# Mutating an antibody Fv against a GIY-YIG domain-containing protein

The target is a GIY-YIG domain-containing protein from the Parcubacteria group.

Target sequence: MIYYVYVLKSERDGKRYIGITKNVNVRLKDHNRGKVRSTYKRQPLKLLYQEEYATTGEAKNRERYLKSGAGREWLDRRSIK

Starting Fv, with heavy (H:) and light (L:) chains each numbered sequentially: VH: QVQLVQSGAEVKKPGSSVKVSCKASGGIFNYFYFSWVRQAPGQGLEWMGWIGPADGDTNYAQKFQGRVIITADESSNTAYMELNSLKSEDTAVYYCAKSDEGTIPDDPNDPGNAFDIWGQGTMVTVSS VL: DIVLTQTPLSLPVSLGDQASISCRSSQSLVDSDGKYQFHWYLQKPGQSPKLLIYKVSNRASGVPDRFSGSGSGTDFTLKISRVEAEDLGVYFCSQIGDGFTVTFGAGTKLELK

Predicted structure:
């Protein structure tokens, strides 16, 4: 089973969104159909970056890191914005 | 484990306001969405609105638009519901309930937008 | 606006009976991805509601396997294979609509004959 940590950019507000899914393509469509509560007012969204993990625990740890101040800096340095 | 603990029962006069609190413990407060649901004596459940504490976004049921204000205070991990211009028909138990943010959408162990944790309820009695 | 109609409103049973509760929606609840935000809650006497079944058919944590949910489109069913005393209370169906608004059915009271 593969879990993806993914990073989107809202074209409406210019800010990132970070989440976990088993299918990035399907989940991006969910965001752009207004089916995700945290982004339904932030459409359209585009995919900036993704990573694969074998377990939900690993994916959740990475998501938490990317949502932190250090994680924001990590993304900025790699121009994932 | 996440727990939601609500403020105590209140007795109010018609025309006044009530503000009920819902303190969350466990989990990460900004990842939750909080809803308020009321139940008049002997009646069913009636959804009033939700708040996302991270951005303060809200949506209210049309019936309560203009009378209800839902807020959240991250520093105290507390959500609030204020209902104004009270009438006797507002006599009810008021529940807070939470759903998750950032859930894995195709995980069968993920309850999605369901209310998986409820507060104990707050009785509000409106009488003259 | 979506209306959820539960039947029956009252369901008297003996312990050990099978029970079946219907929830019917005024509109199809299928989302564009073929999935449903449709849930069942149980409110035991004097208690807060508790999540019982989520996403049509998934049992919440601690819910025994005698509970099962099914349905699609407009027609949803909750079944209890053998009713126990702890199952008594009011069952509510719910759905999540546009703007993440919530609608509840009126409830079905499961009670002893």
């Amino acid at each position: 089973m593969i879990y993806y940590v993914y990073v989107l950019k809202s074209e409406r507000d210019g800010k990132r969104y970070i989440g976990i899914t088993k299918n990035v393509n399907v989940r991006l469509k969910d965001h752009n159909r207004g089916k995700v509560r945290s982004t339904y007012k932030r459409q359209p969204l585009k995919l900036l970056y993704q990573e694969e993990y074998a377990t939900t625990g690993e994916a959740k740890n990475r998501e938490r890191y990317l949502k932190s101040g250090a994680g924001r800096e990590w993304l900025d340095r790699r121009s994932i914005k | 484990q996440v727990q939601l603990v609500q403020s105590g029962a209140e007795v109010k006069k018609p025309g006044s306001s009530v503000k009920v609190s819902c303190k969350a413990s466990g989990g990460i407060f900004n990842y939750f969405y909080f809803s308020w649901v009321r139940q008049a004596p002997g009646q069913g459940l009636e959804w009033m609105g939700w708040i996302g504490p991270a951005d303060g976004d809200t949506n209210y049921a049309q019936k309560f638009q203009g009378r209800v204000i839902i807020t959240a205070d991250e520093s105290s991990n507390t959500a609030y519901m204020e209902l104004n211009s009270l009438k006797s028909e507002d006599t009810a138990v008021y529940y807070c309930a939470k759903s998750d943010e950032g859930t894995i959408p195709d995980d069968p162990n993920d309850p999605g937008n369901a209310f998986d944790i409820w507060g104990q309820g707050t009785m509000v009695t409106v009488s003259s | 606006d979506i209306v959820l109609t539960q039947t029956p409103l009252s369901l008297p049973v003996s312990l050990g009976d099978q029970a079946s509760i219907s929830c019917r929606s005024s509109q199809s609840l299928v989302d564009s991805d073929g999935k449903y935000q449709f849930h069942w809650y149980l409110q035991k006497p004097g208690q807060s509601p508790k999540l019982l079944i989520y996403k049509v058919s998934n049992r919440a944590s601690g819910v025994p396997d005698r509970f099962s949910g099914s349905g699609s489109g407009t027609d949803f069913t909750l079944k209890i294979s053998r009713v126990e005393a702890e199952d008594l209370g009011v069952y509510f169906c719910s759905q999540i609509g546009d703007g993440f608004t919530v609608t509840f059915g009126a409830g079905t009271k499961l009670e002893l004959k």

Every structure and every effect on binding described here is a computational prediction, not a measurement.

## Design 1: H:Y33S and L:F100Q

In the starting Fv, our first parent, H:Tyr33 lies against target Arg37 and hydrogen-bonds to the backbone of Ser38. L:Phe100, in CDR-L3, covers Lys35, Val36, Arg37 and Tyr40 of the same target loop.

Replacing both rings brings a large predicted loss, with no reliable placement of the antibody. Small or flexible polar side chains probably cannot supply the broad surface this loop rests on.

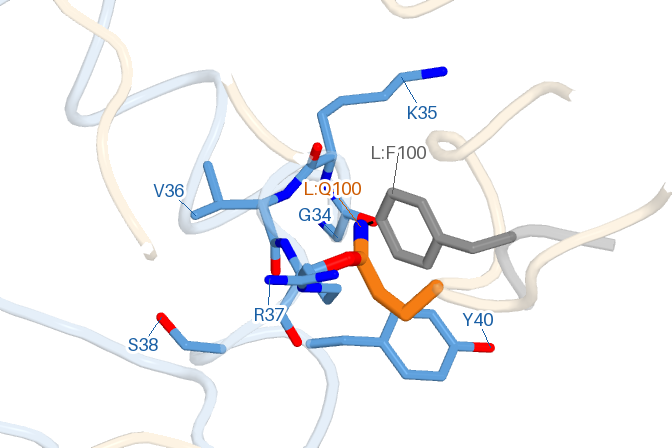
L:F100Q beside target Lys35, Val36, Arg37 and Tyr40, with the old side chain in gray, the new one in orange and the target in blue. Dashes in these pictures mark polar contacts in a single prediction; the text follows the consensus of the predictions, so the two can differ.

## Design 2: L:G99K and L:F100Y

L:Gly99 only grazes target Tyr40, while L:Phe100 spans the loop from Lys35 to Tyr40.

This design is predicted to bind worse. L:Lys99 finds no lasting partner, and L:Tyr100 keeps target Arg37 and Tyr40 but lets go of Lys35 and Val36. The hydroxyl may fit poorly, or the added positive charge may be unwelcome near so basic a loop.

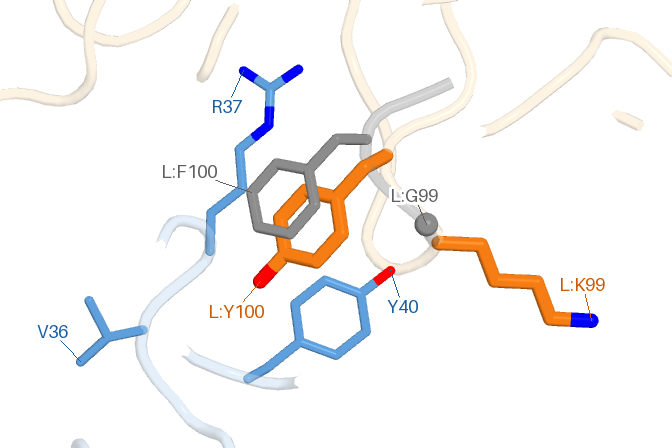
L:G99K and L:F100Y with target Val36, Arg37 and Tyr40, the old binder overlaid on the new pose.

## Design 3: H:D106N and L:F100Q

H:Asp106, in CDR-H3, hydrogen-bonds through its backbone to target Lys22. L:Phe100 again starts out against the Arg37 loop.

Computed binding falls sharply, and the complex has no dependable arrangement. Asparagine could in principle keep a backbone bond, so suspicion falls on L:F100Q, shared with design 1, although it is never tested alone.

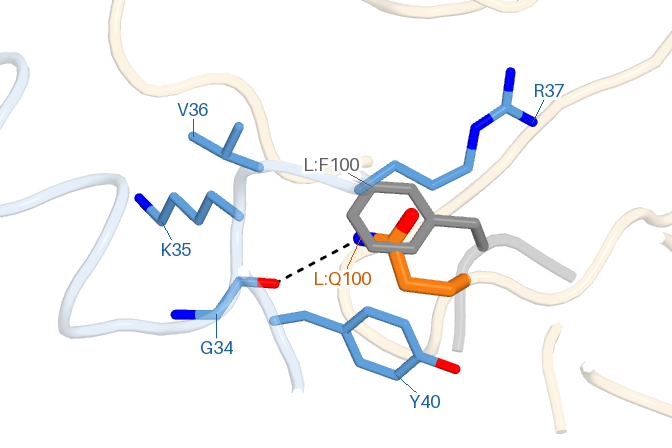
L:F100Q with target Gly34, Lys35, Val36, Arg37 and Tyr40.

## Design 4: H:Y31I and H:S99G

H:Tyr31 brushes target Lys67, and H:Ser99 hydrogen-bonds to target Arg37.

The result is a predicted loss. H:Ile31 remains peripheral, and H:Gly99 has no side chain to make the hydrogen bond. Losing that bond, or loosening CDR-H3 with glycine, may outweigh a new salt bridge between H:Asp55 and target Arg37.

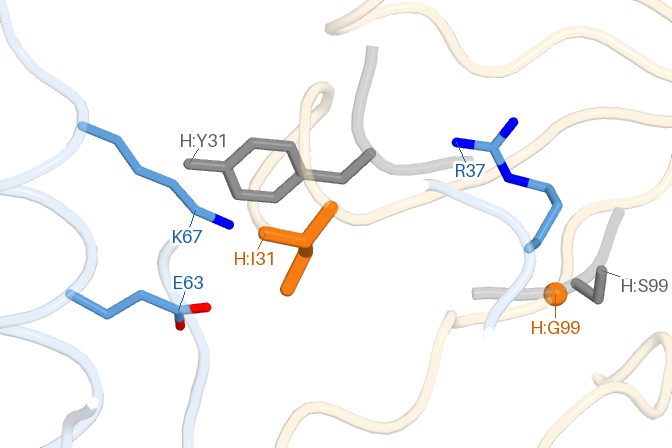
H:Y31I and H:S99G with target Arg37, Glu63 and Lys67.

## Design 5: H:Y33Q and H:E101Q

H:Tyr33 supports target Arg37, and both it and H:Glu101 hydrogen-bond to target Ser38.

Computed binding goes down. H:Gln33 still meets Arg37, but both bonds to Ser38 disappear, as does a salt bridge from L:Asp31 to target Lys35. Glutamine has nearly the shape of glutamate, so the missing charge at H:101 is one plausible cause.

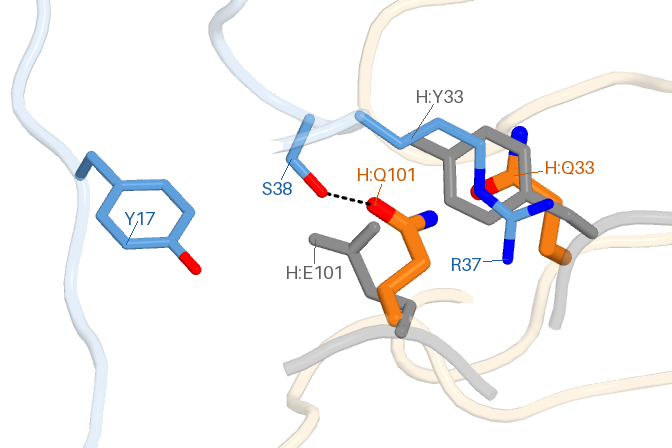
H:Y33Q and H:E101Q with target Tyr17, Arg37 and Ser38.

## Design 6: H:I104L and L:D33F

H:Ile104 contacts target Ile20 and Thr56. L:Asp33, in CDR-L1, sits near target Asp30, another negative charge.

The pair gives a predicted gain and becomes the parent. H:Leu104 lies along target strand residues Ile20 and Thr21, and L:Phe33 settles against Asn23 and Val26. L:Ser32 gains a hydrogen bond to target Asp30, while L:Asp31 loses Lys35. Trading charge repulsion for nonpolar contact probably helps, though the leucine may also contribute.

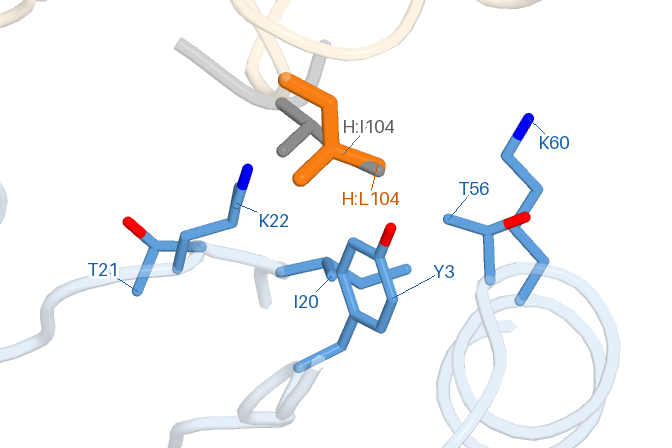
H:I104L among target Tyr3, Ile20, Thr21 and Thr56.

## Design 7: H:D57N and L:F33S

H:Asp57 forms a salt bridge with target Lys41, and L:Phe33 rests on target Asn23 and Val26.

Predicted binding is worse, and neither new residue keeps a steady contact. Asparagine lacks the charge for a salt bridge, and serine is probably too short to reach Val26. Either change could explain the decline.

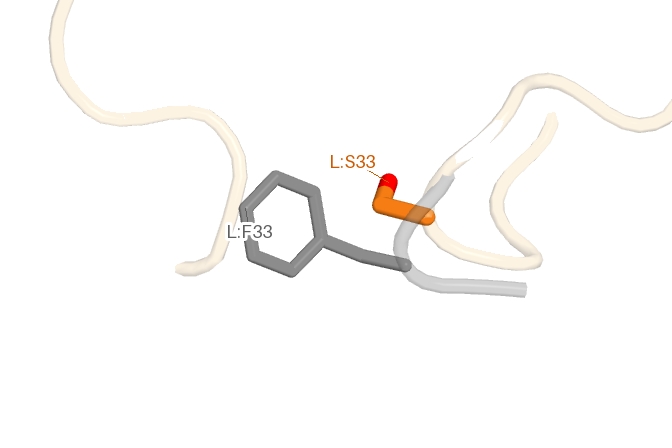
L:F33S, with the old binder overlaid on the new pose and no target residue near enough to draw.

## Design 8: H:E101W and L:I96W

In this parent, H:Glu101 hydrogen-bonds to target Tyr17 and Ser38, pairs with Arg27 and contacts Val36. L:Ile96 lies at the fringe of target Arg37.

A large predicted loss follows, with no trustworthy pose. Tryptophan cannot reproduce the glutamate's polar network, and two bulky rings may also crowd the Arg37 loop.

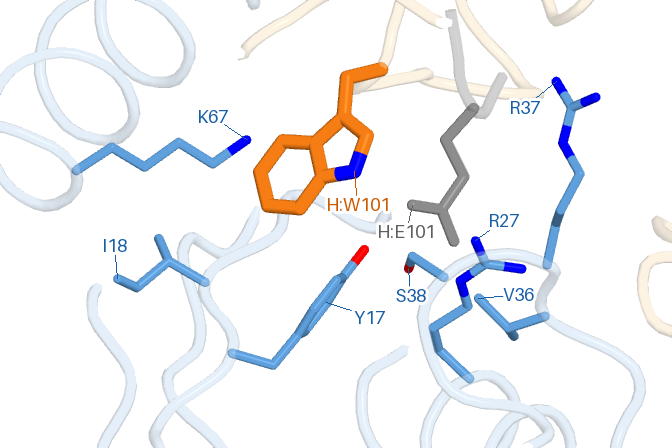
H:E101W overlaid on the parent's pose, with target Tyr17, Arg27, Val36, Arg37 and Ser38.

## Design 9: H:Y33N and H:D106V

H:Tyr33 holds target Arg37 and Ser38, while H:Asp106 now makes a salt bridge with target Lys22.

The design is predicted to bind far worse, and its position on the target is uncertain. Asparagine offers Arg37 little surface and valine cannot pair with a lysine, so two separate footholds are probably weakened together.

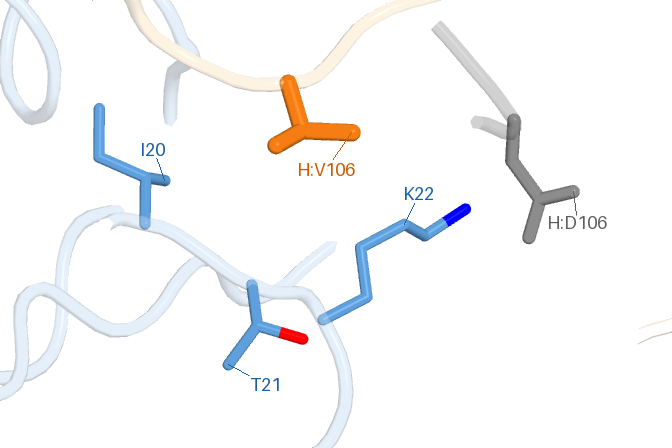
H:D106V overlaid on the parent's pose, with target Ile20, Thr21 and Lys22.

## Design 10: H:D55E and H:E101Q

H:Asp55, in CDR-H2, has no consistent target partner. H:Glu101 links target Tyr17, Arg27 and Ser38.

Computed binding drops steeply. H:Glu55 gains a salt bridge to target Arg42, but H:Gln101 only skims Ser38 and Lys67, and H:Asp57 loses Lys41. As in design 5, removing the charge at H:101 looks costly, and an ion pair at the edge does not make up for it.

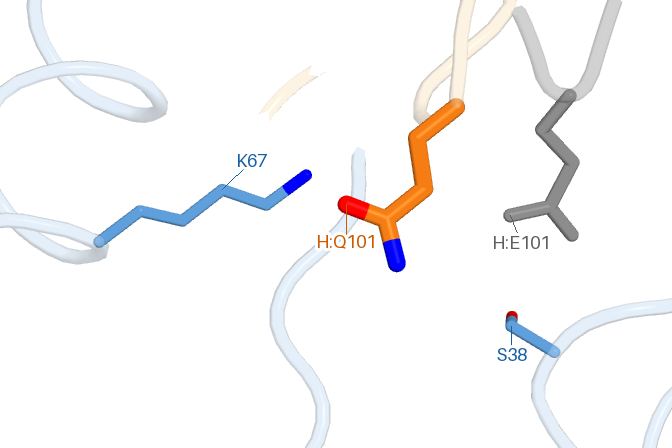
H:E101Q with target Ser38 and Lys67, the old binder overlaid on the new pose.

## Design 11: H:E101L and L:F100Y

Both original residues hold the same target loop, H:Glu101 at Val36 and Ser38, and L:Phe100 from Lys35 to Tyr40.

The predicted loss is large, and no convincing complex emerges. L:F100Y still allowed a defined pose in design 2, which points toward H:Leu101 and its inability to make polar side-chain bonds. The parents differ, however, so the comparison is only suggestive.

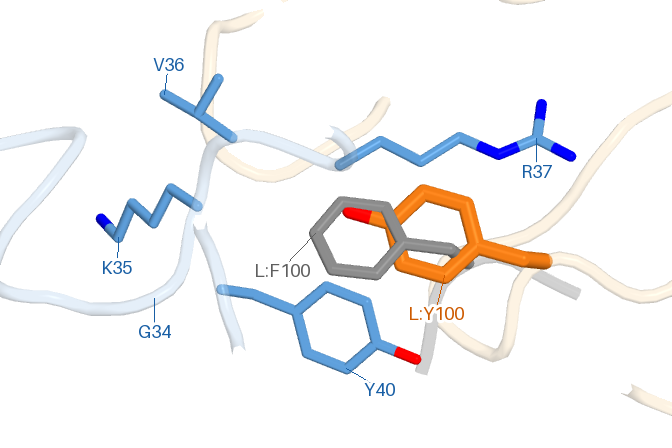
L:F100Y with target Lys35, Val36, Arg37 and Tyr40.

## Design 12: H:Y33L and H:L104F

H:Tyr33 sits against target Arg37 and bonds to Ser38. H:Leu104 covers target Ile20 and Thr21.

Computed binding is essentially unchanged, and the parent stays. H:Leu33 keeps the Arg37 contact, while H:Phe104 extends to target Tyr3, Lys22 and Thr56. Arg37 exchanges its hydrogen bonds with H:Ser99 and H:Asp100 for salt bridges with H:Asp55 and H:Glu101. Both positions may tolerate other sizeable hydrophobic residues, or a gain at one may mask a loss at the other.

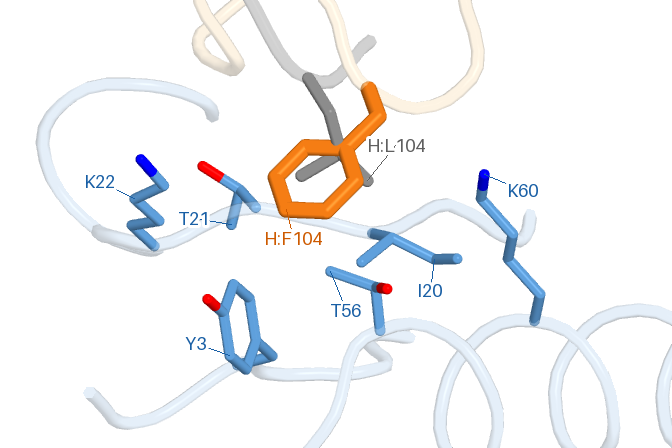
H:L104F with target Tyr3, Ile20, Thr21, Lys22 and Thr56.

## Design 13: H:Y31Q and H:D55K

H:Tyr31 leans on target Lys67 in this parent, and H:Asp55 has no steady contact.

This design is predicted to bind far better and becomes the parent. The mutated residues' own contacts do not explain why: H:Gln31 has no stable partner, and H:Lys55 approaches the like-charged target Arg42.

Elsewhere, H:Trp50 regains target Tyr40, and H:Thr103 meets Ile20 and makes a backbone hydrogen bond to Arg27. H:Tyr33 gives up its bond to Ser38, and H:Ile28 leaves target Arg64. The antibody may be seating itself more favorably, but neither mutation can be credited alone.

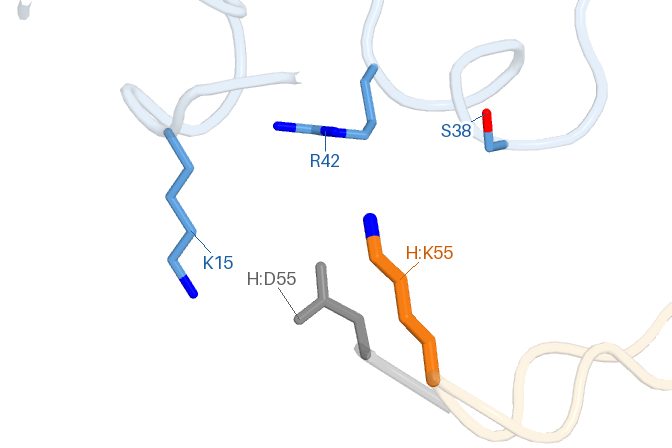
H:D55K with target Lys15, Ser38 and Arg42.

## Design 14: H:T103A and L:F100R

H:Thr103 touches target Ile20 and bonds to Arg27, while L:Phe100 still lines the Arg37 loop.

Here the predicted loss is large. H:Ala103 keeps Ile20 without the hydrogen bond, L:Arg100 retains only target Tyr40, and H:Trp50 loses that tyrosine. A positive side chain is probably a poor substitute for a nonpolar ring beside target Lys35 and Arg37.

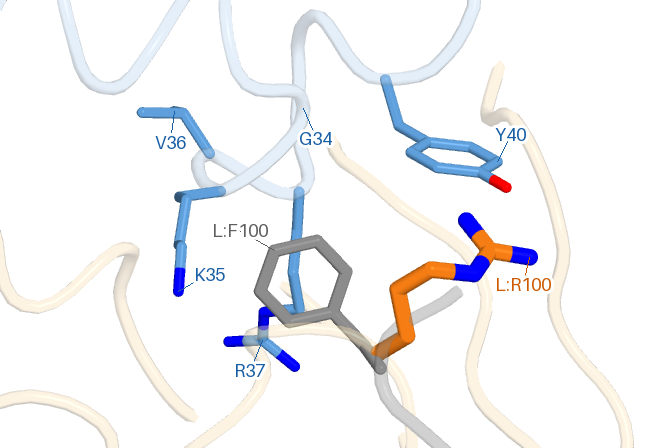
L:F100R with target Lys35, Val36, Arg37 and Tyr40.

## Design 15: H:T58I and L:F33L

H:Thr58 makes only slight contact with target Lys41. L:Phe33 now lies on the target helix at Val26 and Arg27.

Computed binding goes down sharply. H:Ile58 makes a backbone hydrogen bond to Lys41, but L:Leu33 holds only Val26, and H:Glu101 loses its bonds to the backbone of target Arg37 and Ser38. A flat ring may suit the arginine better than leucine does, though H:T58I could also have shifted the pose.

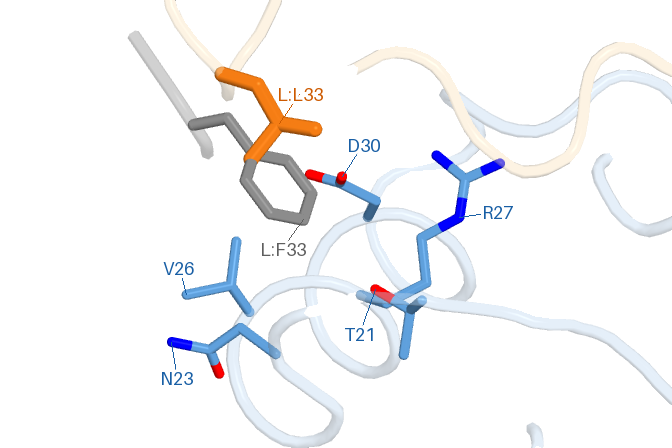
L:F33L with target Asn23, Val26, Arg27 and Asp30.

## What this target wants from a binder

The best design overall is design 13, which carries H:Y31Q, H:D55K, H:I104L and L:D33F and is predicted to bind far better than the starting Fv.

Final sequence: VH: QVQLVQSGAEVKKPGSSVKVSCKASGGIFNQFYFSWVRQAPGQGLEWMGWIGPAKGDTNYAQKFQGRVIITADESSNTAYMELNSLKSEDTAVYYCAKSDEGTLPDDPNDPGNAFDIWGQGTMVTVSS VL: DIVLTQTPLSLPVSLGDQASISCRSSQSLVDSFGKYQFHWYLQKPGQSPKLLIYKVSNRASGVPDRFSGSGSGTDFTLKISRVEAEDLGVYFCSQIGDGFTVTFGAGTKLELK

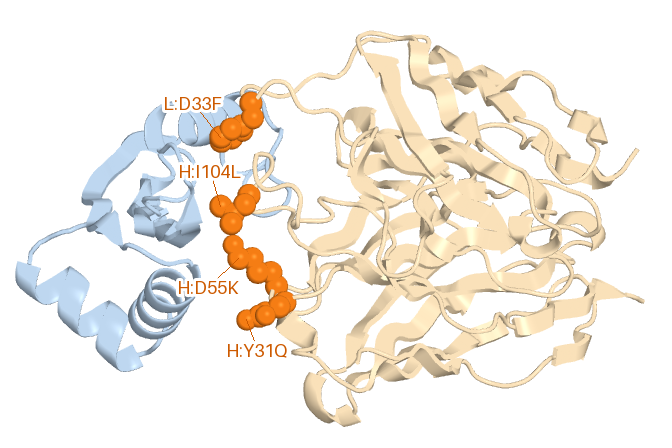
The final complex, with the target in pale blue, the binder in pale orange and side chains that differ from the start as orange spheres.

Because mutations always come in pairs, each preference is an inference. The predictions chiefly favor enclosing the target loop from Lys35 to Tyr40, especially Arg37. Phenylalanine at L:100, tryptophan at H:50 and tyrosine at H:33 supply the packing, with leucine a possible alternative at H:33. H:Ser99 and the negatively charged H:Glu101 supply hydrogen bonds.

On the target helix, the predictions favor an aromatic ring at L:33 against Val26 and Arg27, with L:Ser32 bonding to Asp30 and Arg33. Along the strand at Ile20 and Thr21, they favor a hydrophobic residue at H:104, flanked by H:Thr103 and by H:Asp106 near target Lys22. H:Gln31 and H:Lys55 are best kept together, although their benefit is unexplained.

The predictions argue against polar replacements at H:33, and against the substitutions tried at L:100 and H:101, where even conservative changes accompany losses. They also discourage shrinking L:33 or returning it to an acid near target Asp30. Added contacts alone are a poor guide, since new salt bridges at the edge accompany predicted losses when the hold on the central loop weakens.